User: How can a nanobody grip a site where nonpolar side chains and a strand's polar backbone lie among charged groups that are costly to take out of water? The target is an ABM domain-containing protein from Actinomycetes.

Target: MFGLFVRFTCKDDAAAAAFDDLVARTGELIRANEPGTVVYAVHRVDGRPLERVFYELYRDKEAFEEHESKAYVRAFLSQRDQYLSAVEVDRLDFVSGKGVDVEH

Starting nanobody: QVQLQESGGGLVQPGGSLRLSCAASGFTFSYYWMYWVRQAPEKGLEWVSTINSNGGSTYYKDSVKGRFTVSRDNAKNTLYLQMNSLKPEDAAQYYCAKPESSRGFNLGGLPKNYYRGQGTQVTVSS

Reply: It has to cover nonpolar surface while giving polar groups partners. This nanobody relies mostly on its CDR3 loop. All structures and outcomes here are computed rather than measured. Numbering runs sequentially along each chain, not by an antibody scheme.

User: In the binder's CDR3, Lys112 forms a salt bridge with target Asp90. What does Lys112Arg do?

Reply: Predicted binding is about the same, and lysine stays. The arginine loses the bridge and sits near the target's like-charged Arg7, which suggests that this bridge contributes little.

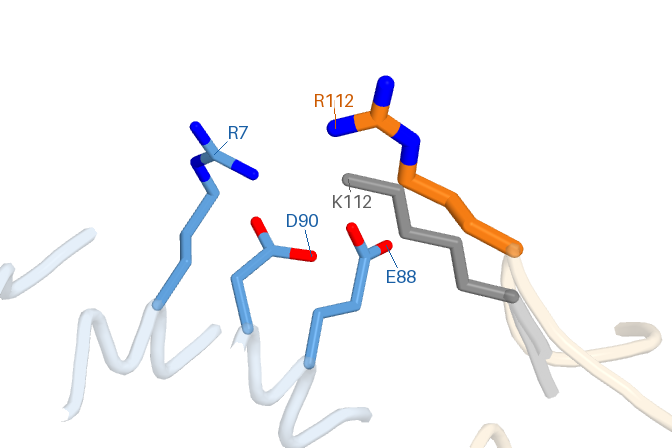
Lys112Arg beside target Arg7, Glu88 and Asp90, with the old side chain gray, the new one orange and target residues blue. Only one of the repeated predictions is pictured each time, with dashes for its possible hydrogen bonds; the description keeps to bonds found in a majority of the models.

User: Binder Phe105 packs against target Asp81, Leu84, Ser85, Ala86 and Val87, pairing backbones with Val87. Binder Asn106 grazes Ser85 and Ala86. What about Phe105His/Asn106Asp?

Reply: This mutant is predicted to bind more weakly and is dropped. It has no reliable pose, but a more polar ring and an added negative charge could both suit this partly nonpolar, acidic surface poorly.

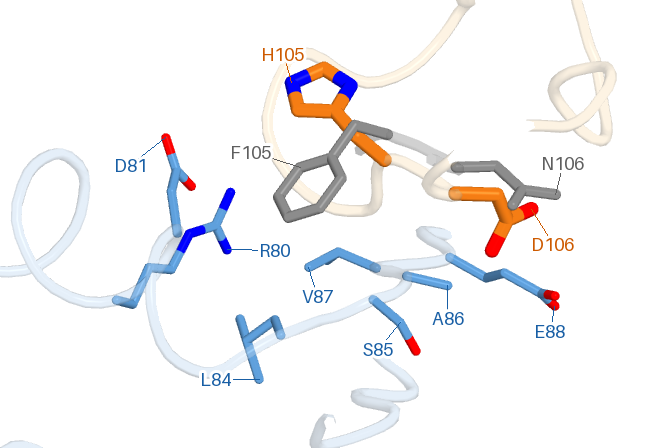
Phe105His/Asn106Asp laid onto the earlier pose, near target Asp81, Ala86 and Val87.

User: Binder Ser102 brushes target Glu68. Binder Arg103 forms salt bridges with target Glu56 and Glu68, plus a backbone hydrogen bond to the like-charged Arg80. How does Ser102Gly/Arg103Gln fare?

Reply: Predicted affinity falls, so the starting design stays. The mutant cannot be placed confidently, leaving extra loop flexibility and lost charge pairing as guesses.

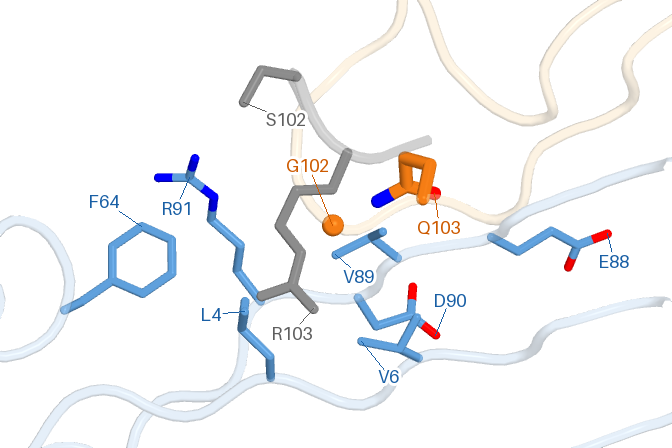
Ser102Gly/Arg103Gln laid onto the earlier pose, with target Leu4, Phe64 and Val89.

User: And Asn106Arg, where the asparagine only skims target Ser85 and Ala86?

Reply: Predicted binding is far stronger, making this the best design so far. Arg106 rests on target Ala86 and forms a salt bridge with Glu88, the likely source of the gain. Binder Lys112 trades its Asp90 bridge for a backbone hydrogen bond to Glu88, while binder Arg103 loses its Glu68 bridge and Phe105 its packing on Ala86.

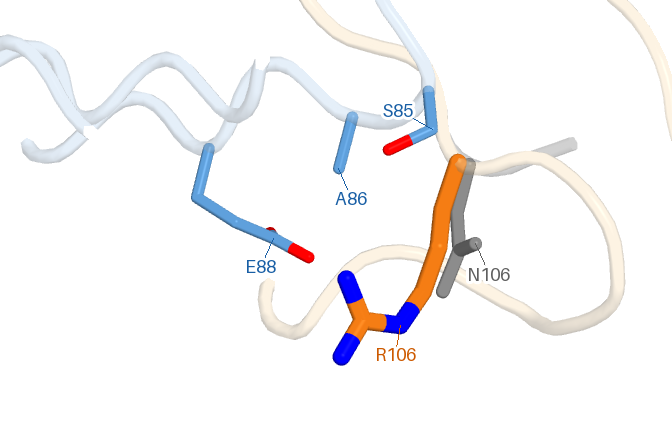
Asn106Arg with target Ser85, Ala86 and Glu88.

User: Trp33 in CDR1 lies against target Asp81, and Gly104 in CDR3 hardly reaches target Val87 and Val89. What happens with Trp33Arg/Gly104Phe?

Reply: It is far inferior by the score and is discarded. No dependable structure emerges. A bulky ring replacing glycine might distort the loop, though losing the tryptophan could also matter.

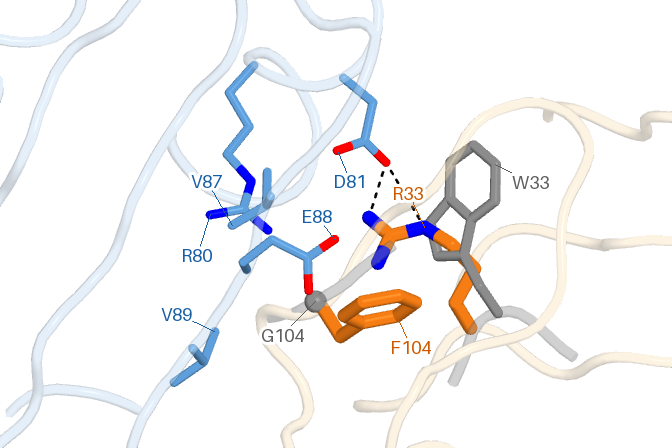
Trp33Arg/Gly104Phe with target Asp81, Val87 and Val89.

User: Binder Arg103 still bonds with target Glu56 and Arg80, while binder Lys112 bonds with Glu88 near Arg7. What about Arg103Asn/Lys112Thr?

Reply: The pair is expected to hurt greatly and is not kept. Its pose is uncertain, so the loss cannot be traced to either shortened side chain.

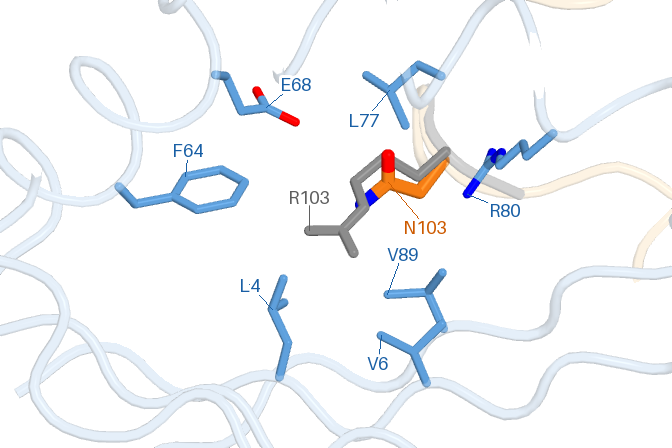
Arg103Asn with target Phe64, Leu77 and Arg80.

User: Binder Arg106 contacts target Ala86 and Glu88, and binder Leu107 packs and pairs backbones with Ser85. What does Arg106Asn/Leu107Lys do?

Reply: Predicted affinity rises, and this becomes the best design so far. Asn106 keeps the Ala86 contact but not the salt bridge. Lys107 retains the Ser85 contacts and adds hydrogen bonds to the backbone of target Asp81 and Leu84, whose carbonyls probably suit its ammonium group. Binder Phe105 regains Ala86, and binder Lys112 regains Asp90, packing against Glu88 in place of its backbone bond. Since position 106 has reverted, Leu107Lys alone accounts for the gain over the start.

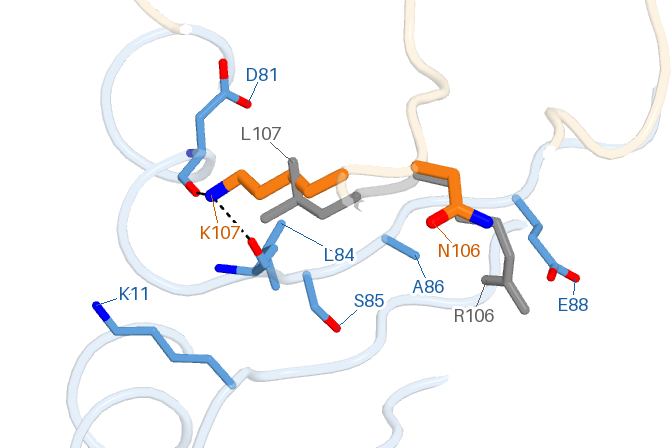
Arg106Asn/Leu107Lys with target Asp81, Leu84, Ser85 and Glu88.

User: Arg103His/Lys107Ala replaces the arginine paired with target Glu56 and the lysine bonded to Asp81 and Leu84. What follows?

Reply: Predicted binding is much weaker, and both substitutions are dropped. There is no trustworthy pose, but alanine cannot make the lysine's side-chain bonds, which may explain part of it.

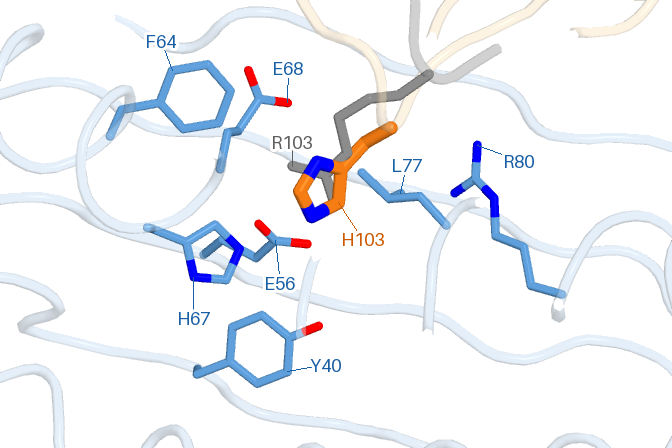
Arg103His with target Glu56, Phe64 and Arg80.

User: And Arg103Gln/Lys107Ile, starting from those same contacts?

Reply: Predicted affinity falls steeply, so neither is kept. The backbone bonds to target Arg80 and Ser85 survive, but the Glu56 bridge and the bonds to Asp81 and Leu84 vanish, as does binder Lys112's packing on Glu88. The surviving bonds apparently cannot compensate.

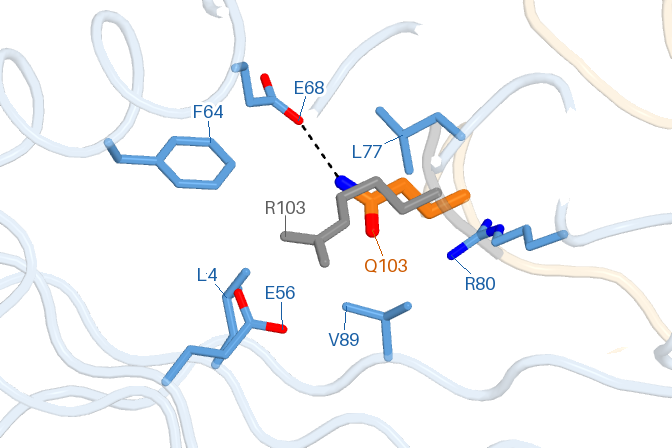
Arg103Gln with target Glu56, Leu77 and Arg80.

User: What if the same two residues change by Arg103Leu/Lys107Phe?

Reply: That mutant is far inferior by the score and is set aside. It lacks a convincing pose. Losing the lysine's hydrogen bonds is again a plausible cause, though not an isolated one.

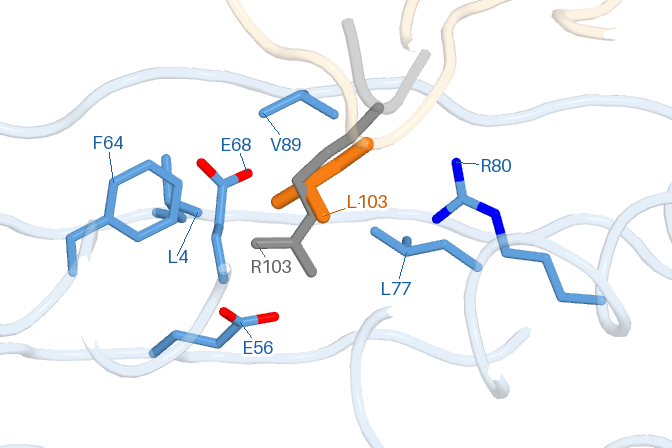
Arg103Leu with target Leu4, Phe64 and Leu77.

User: Binder Phe105 nestles against target Asp81 and Leu84 through Val87, with binder Asn106 on Ala86. How does Phe105Trp/Asn106Gln do?

Reply: It is predicted to bind far more weakly and goes no further. Its placement is unresolved. Tryptophan may be too large here, but the glutamine could share the blame.

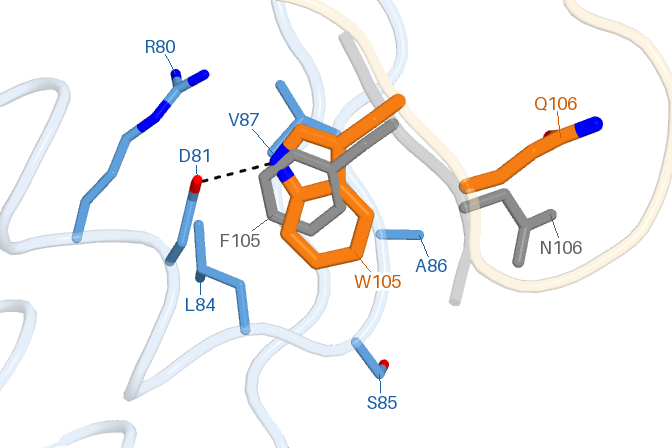
Phe105Trp/Asn106Gln with target Asp81, Leu84, Ala86 and Val87.

User: Binder Ser101 sits against target Val89, and binder Gly104 grazes Val87 and Val89. What about Ser101Arg/Gly104Ala?

Reply: It is expected to hurt and is not adopted. Arg101 touches target Val89 and Arg91, Ala104 still only grazes the valines, and binder Arg103 gains packing on Leu77. Bringing two arginines together may cost more than the added contact returns.

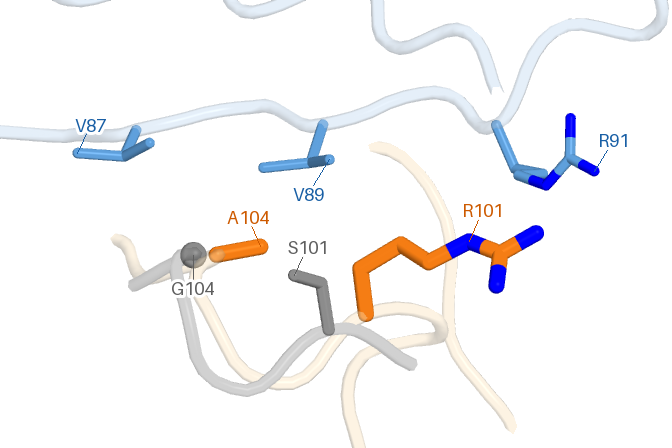
Ser101Arg/Gly104Ala with target Val87, Val89 and Arg91.

User: What does Asn106Met do, given that the asparagine rests on target Ala86?

Reply: Predicted binding is weaker, so asparagine stays. Methionine touches target Ala86 and Glu88, while binder Lys112 loses its packing on Glu88. A nonpolar chain may be a poor neighbor for that carboxylate.

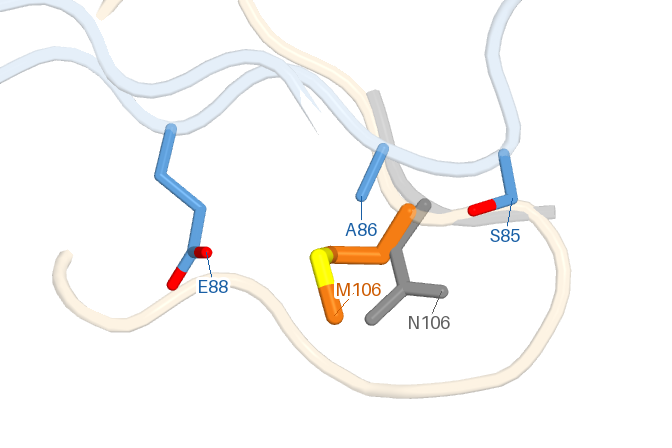
Asn106Met with target Ser85, Ala86 and Glu88.

User: Binder Arg103 bridges to target Glu56 but lies near positive Arg80, and binder Gly104 skims Val87 and Val89. How does Arg103Leu/Gly104Ala fare?

Reply: It is predicted to bind more tightly and becomes the best design so far. Leu103 packs against target Leu77 and keeps the backbone bond to Arg80, while Ala104 makes little contact. Binder Asn113 gains hydrogen bonds to target Asp90 and the Val89 backbone. Nonpolar packing and relief of repulsion may outweigh the lost bridge. Each substitution appeared earlier in a losing pair, so neither earns sole credit.

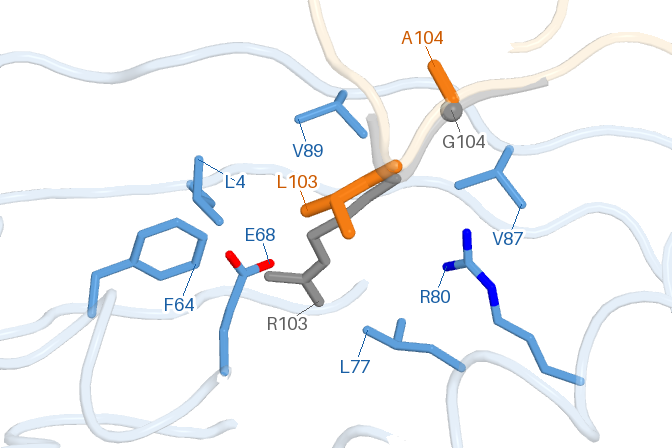
Arg103Leu/Gly104Ala with target Leu77, Arg80, Val87 and Val89.

User: And Ser101Ala, where the serine lies against target Val89?

Reply: Predicted affinity falls sharply, and serine is retained. Alanine still touches Val89, so the contacts do not explain the loss.

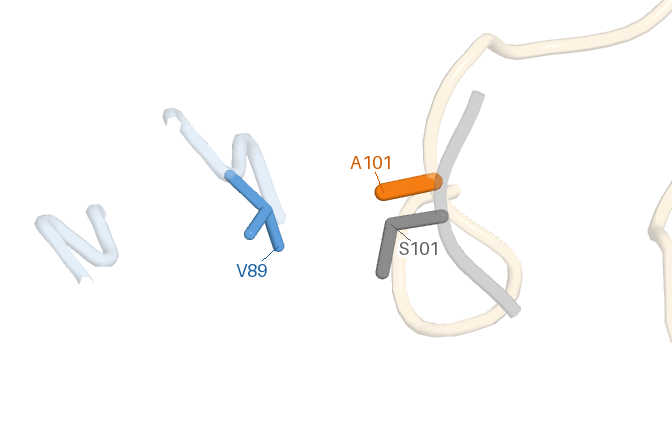
Ser101Ala with target Val89.

User: Binder Asn113 hydrogen-bonds to target Val89 and Asp90. What about Asn113Asp?

Reply: Predicted binding is essentially unchanged, and asparagine stays. Aspartate loses both bonds and sits near the like-charged Asp90, suggesting that these contacts matter little.

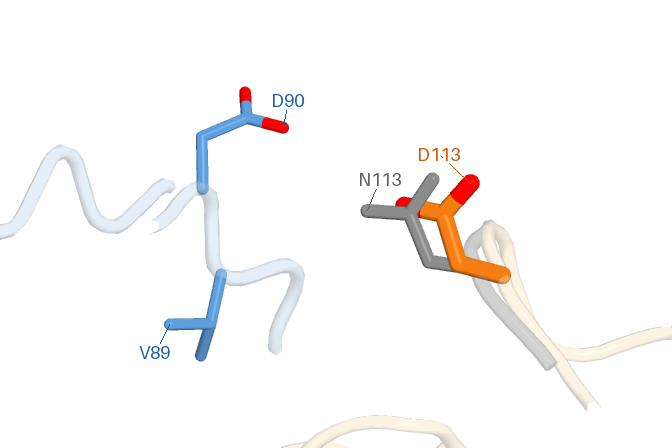
Asn113Asp with target Val89 and Asp90.

User: Binder Leu103 contacts target Leu77 and Arg80, and binder Phe105 covers Asp81 and Leu84 through Val87. What does Leu103Ile/Phe105His do?

Reply: It is expected to hurt badly and is rejected. Without a reliable pose, isoleucine's branching near the backbone and histidine's polarity are only possible causes.

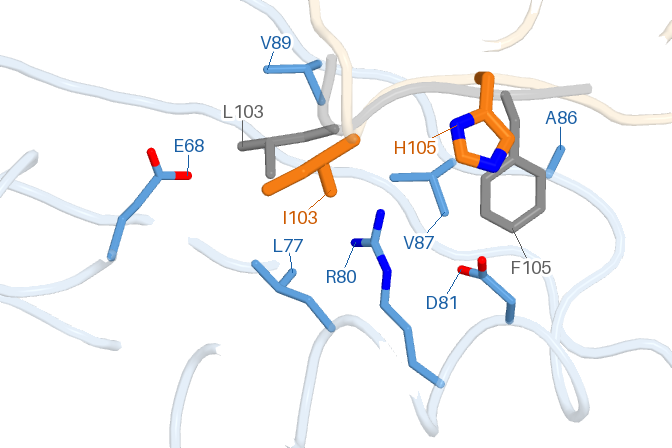
Leu103Ile/Phe105His laid onto the earlier pose, with target Leu77, Asp81 and Val87.

User: Binder Ser101 touches target Val89, and binder Lys107 bonds to Asp81, Leu84 and Ser85. What about Ser101Gly/Lys107Ala?

Reply: Predicted binding is far weaker, so neither is carried forward. The pose is uncertain, but both changes remove side chains that earlier comparisons favor.

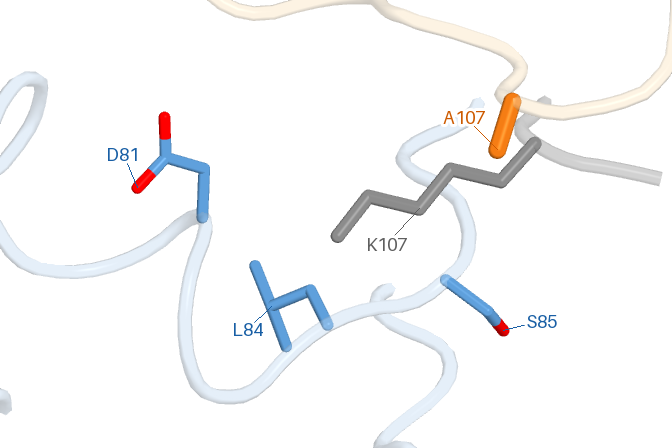
Lys107Ala with target Asp81, Leu84 and Ser85.

User: Which design is best overall?

Reply: The one carrying Arg103Leu/Gly104Ala/Leu107Lys is far superior to the start by the score, with a confidently modelled interface.

Its sequence: QVQLQESGGGLVQPGGSLRLSCAASGFTFSYYWMYWVRQAPEKGLEWVSTINSNGGSTYYKDSVKGRFTVSRDNAKNTLYLQMNSLKPEDAAQYYCAKPESSLAFNKGGLPKNYYRGQGTQVTVSS

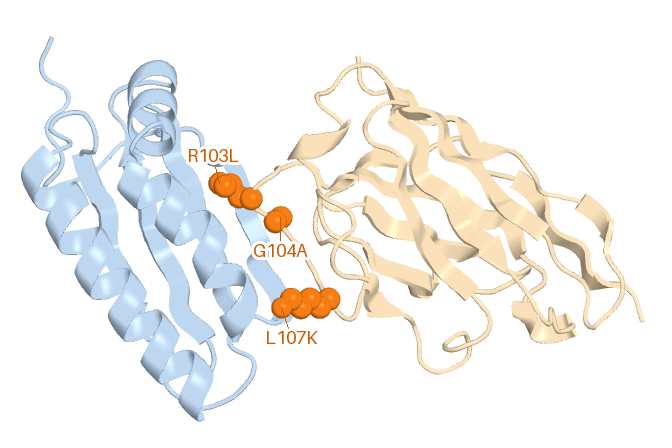
The final complex, with the target pale blue, the binder pale orange and the side chains of Arg103Leu/Gly104Ala/Leu107Lys as orange spheres.

User: What does this target want from a binder?

Reply: The predictions favor a CDR3 that pairs backbones with target Val87 and Ser85 through binder positions 105 and 107. The clearest side-chain preferences are lysine at 107, reaching the backbone of target Asp81 and Leu84, and serine at 101, against Val89. On evidence from paired substitutions only, they also favor phenylalanine at 105 and leucine at 103, against target Leu77, together with alanine at 104.

At binder position 106, asparagine beats methionine, and arginine is expected to help alongside Leu107 but is untested with Lys107. Positions 112 and 113 tolerate the conservative changes tried. The predictions argue against replacing binder Ser101 or Lys107 and, less certainly, against bulk at 104 or a different ring at 105.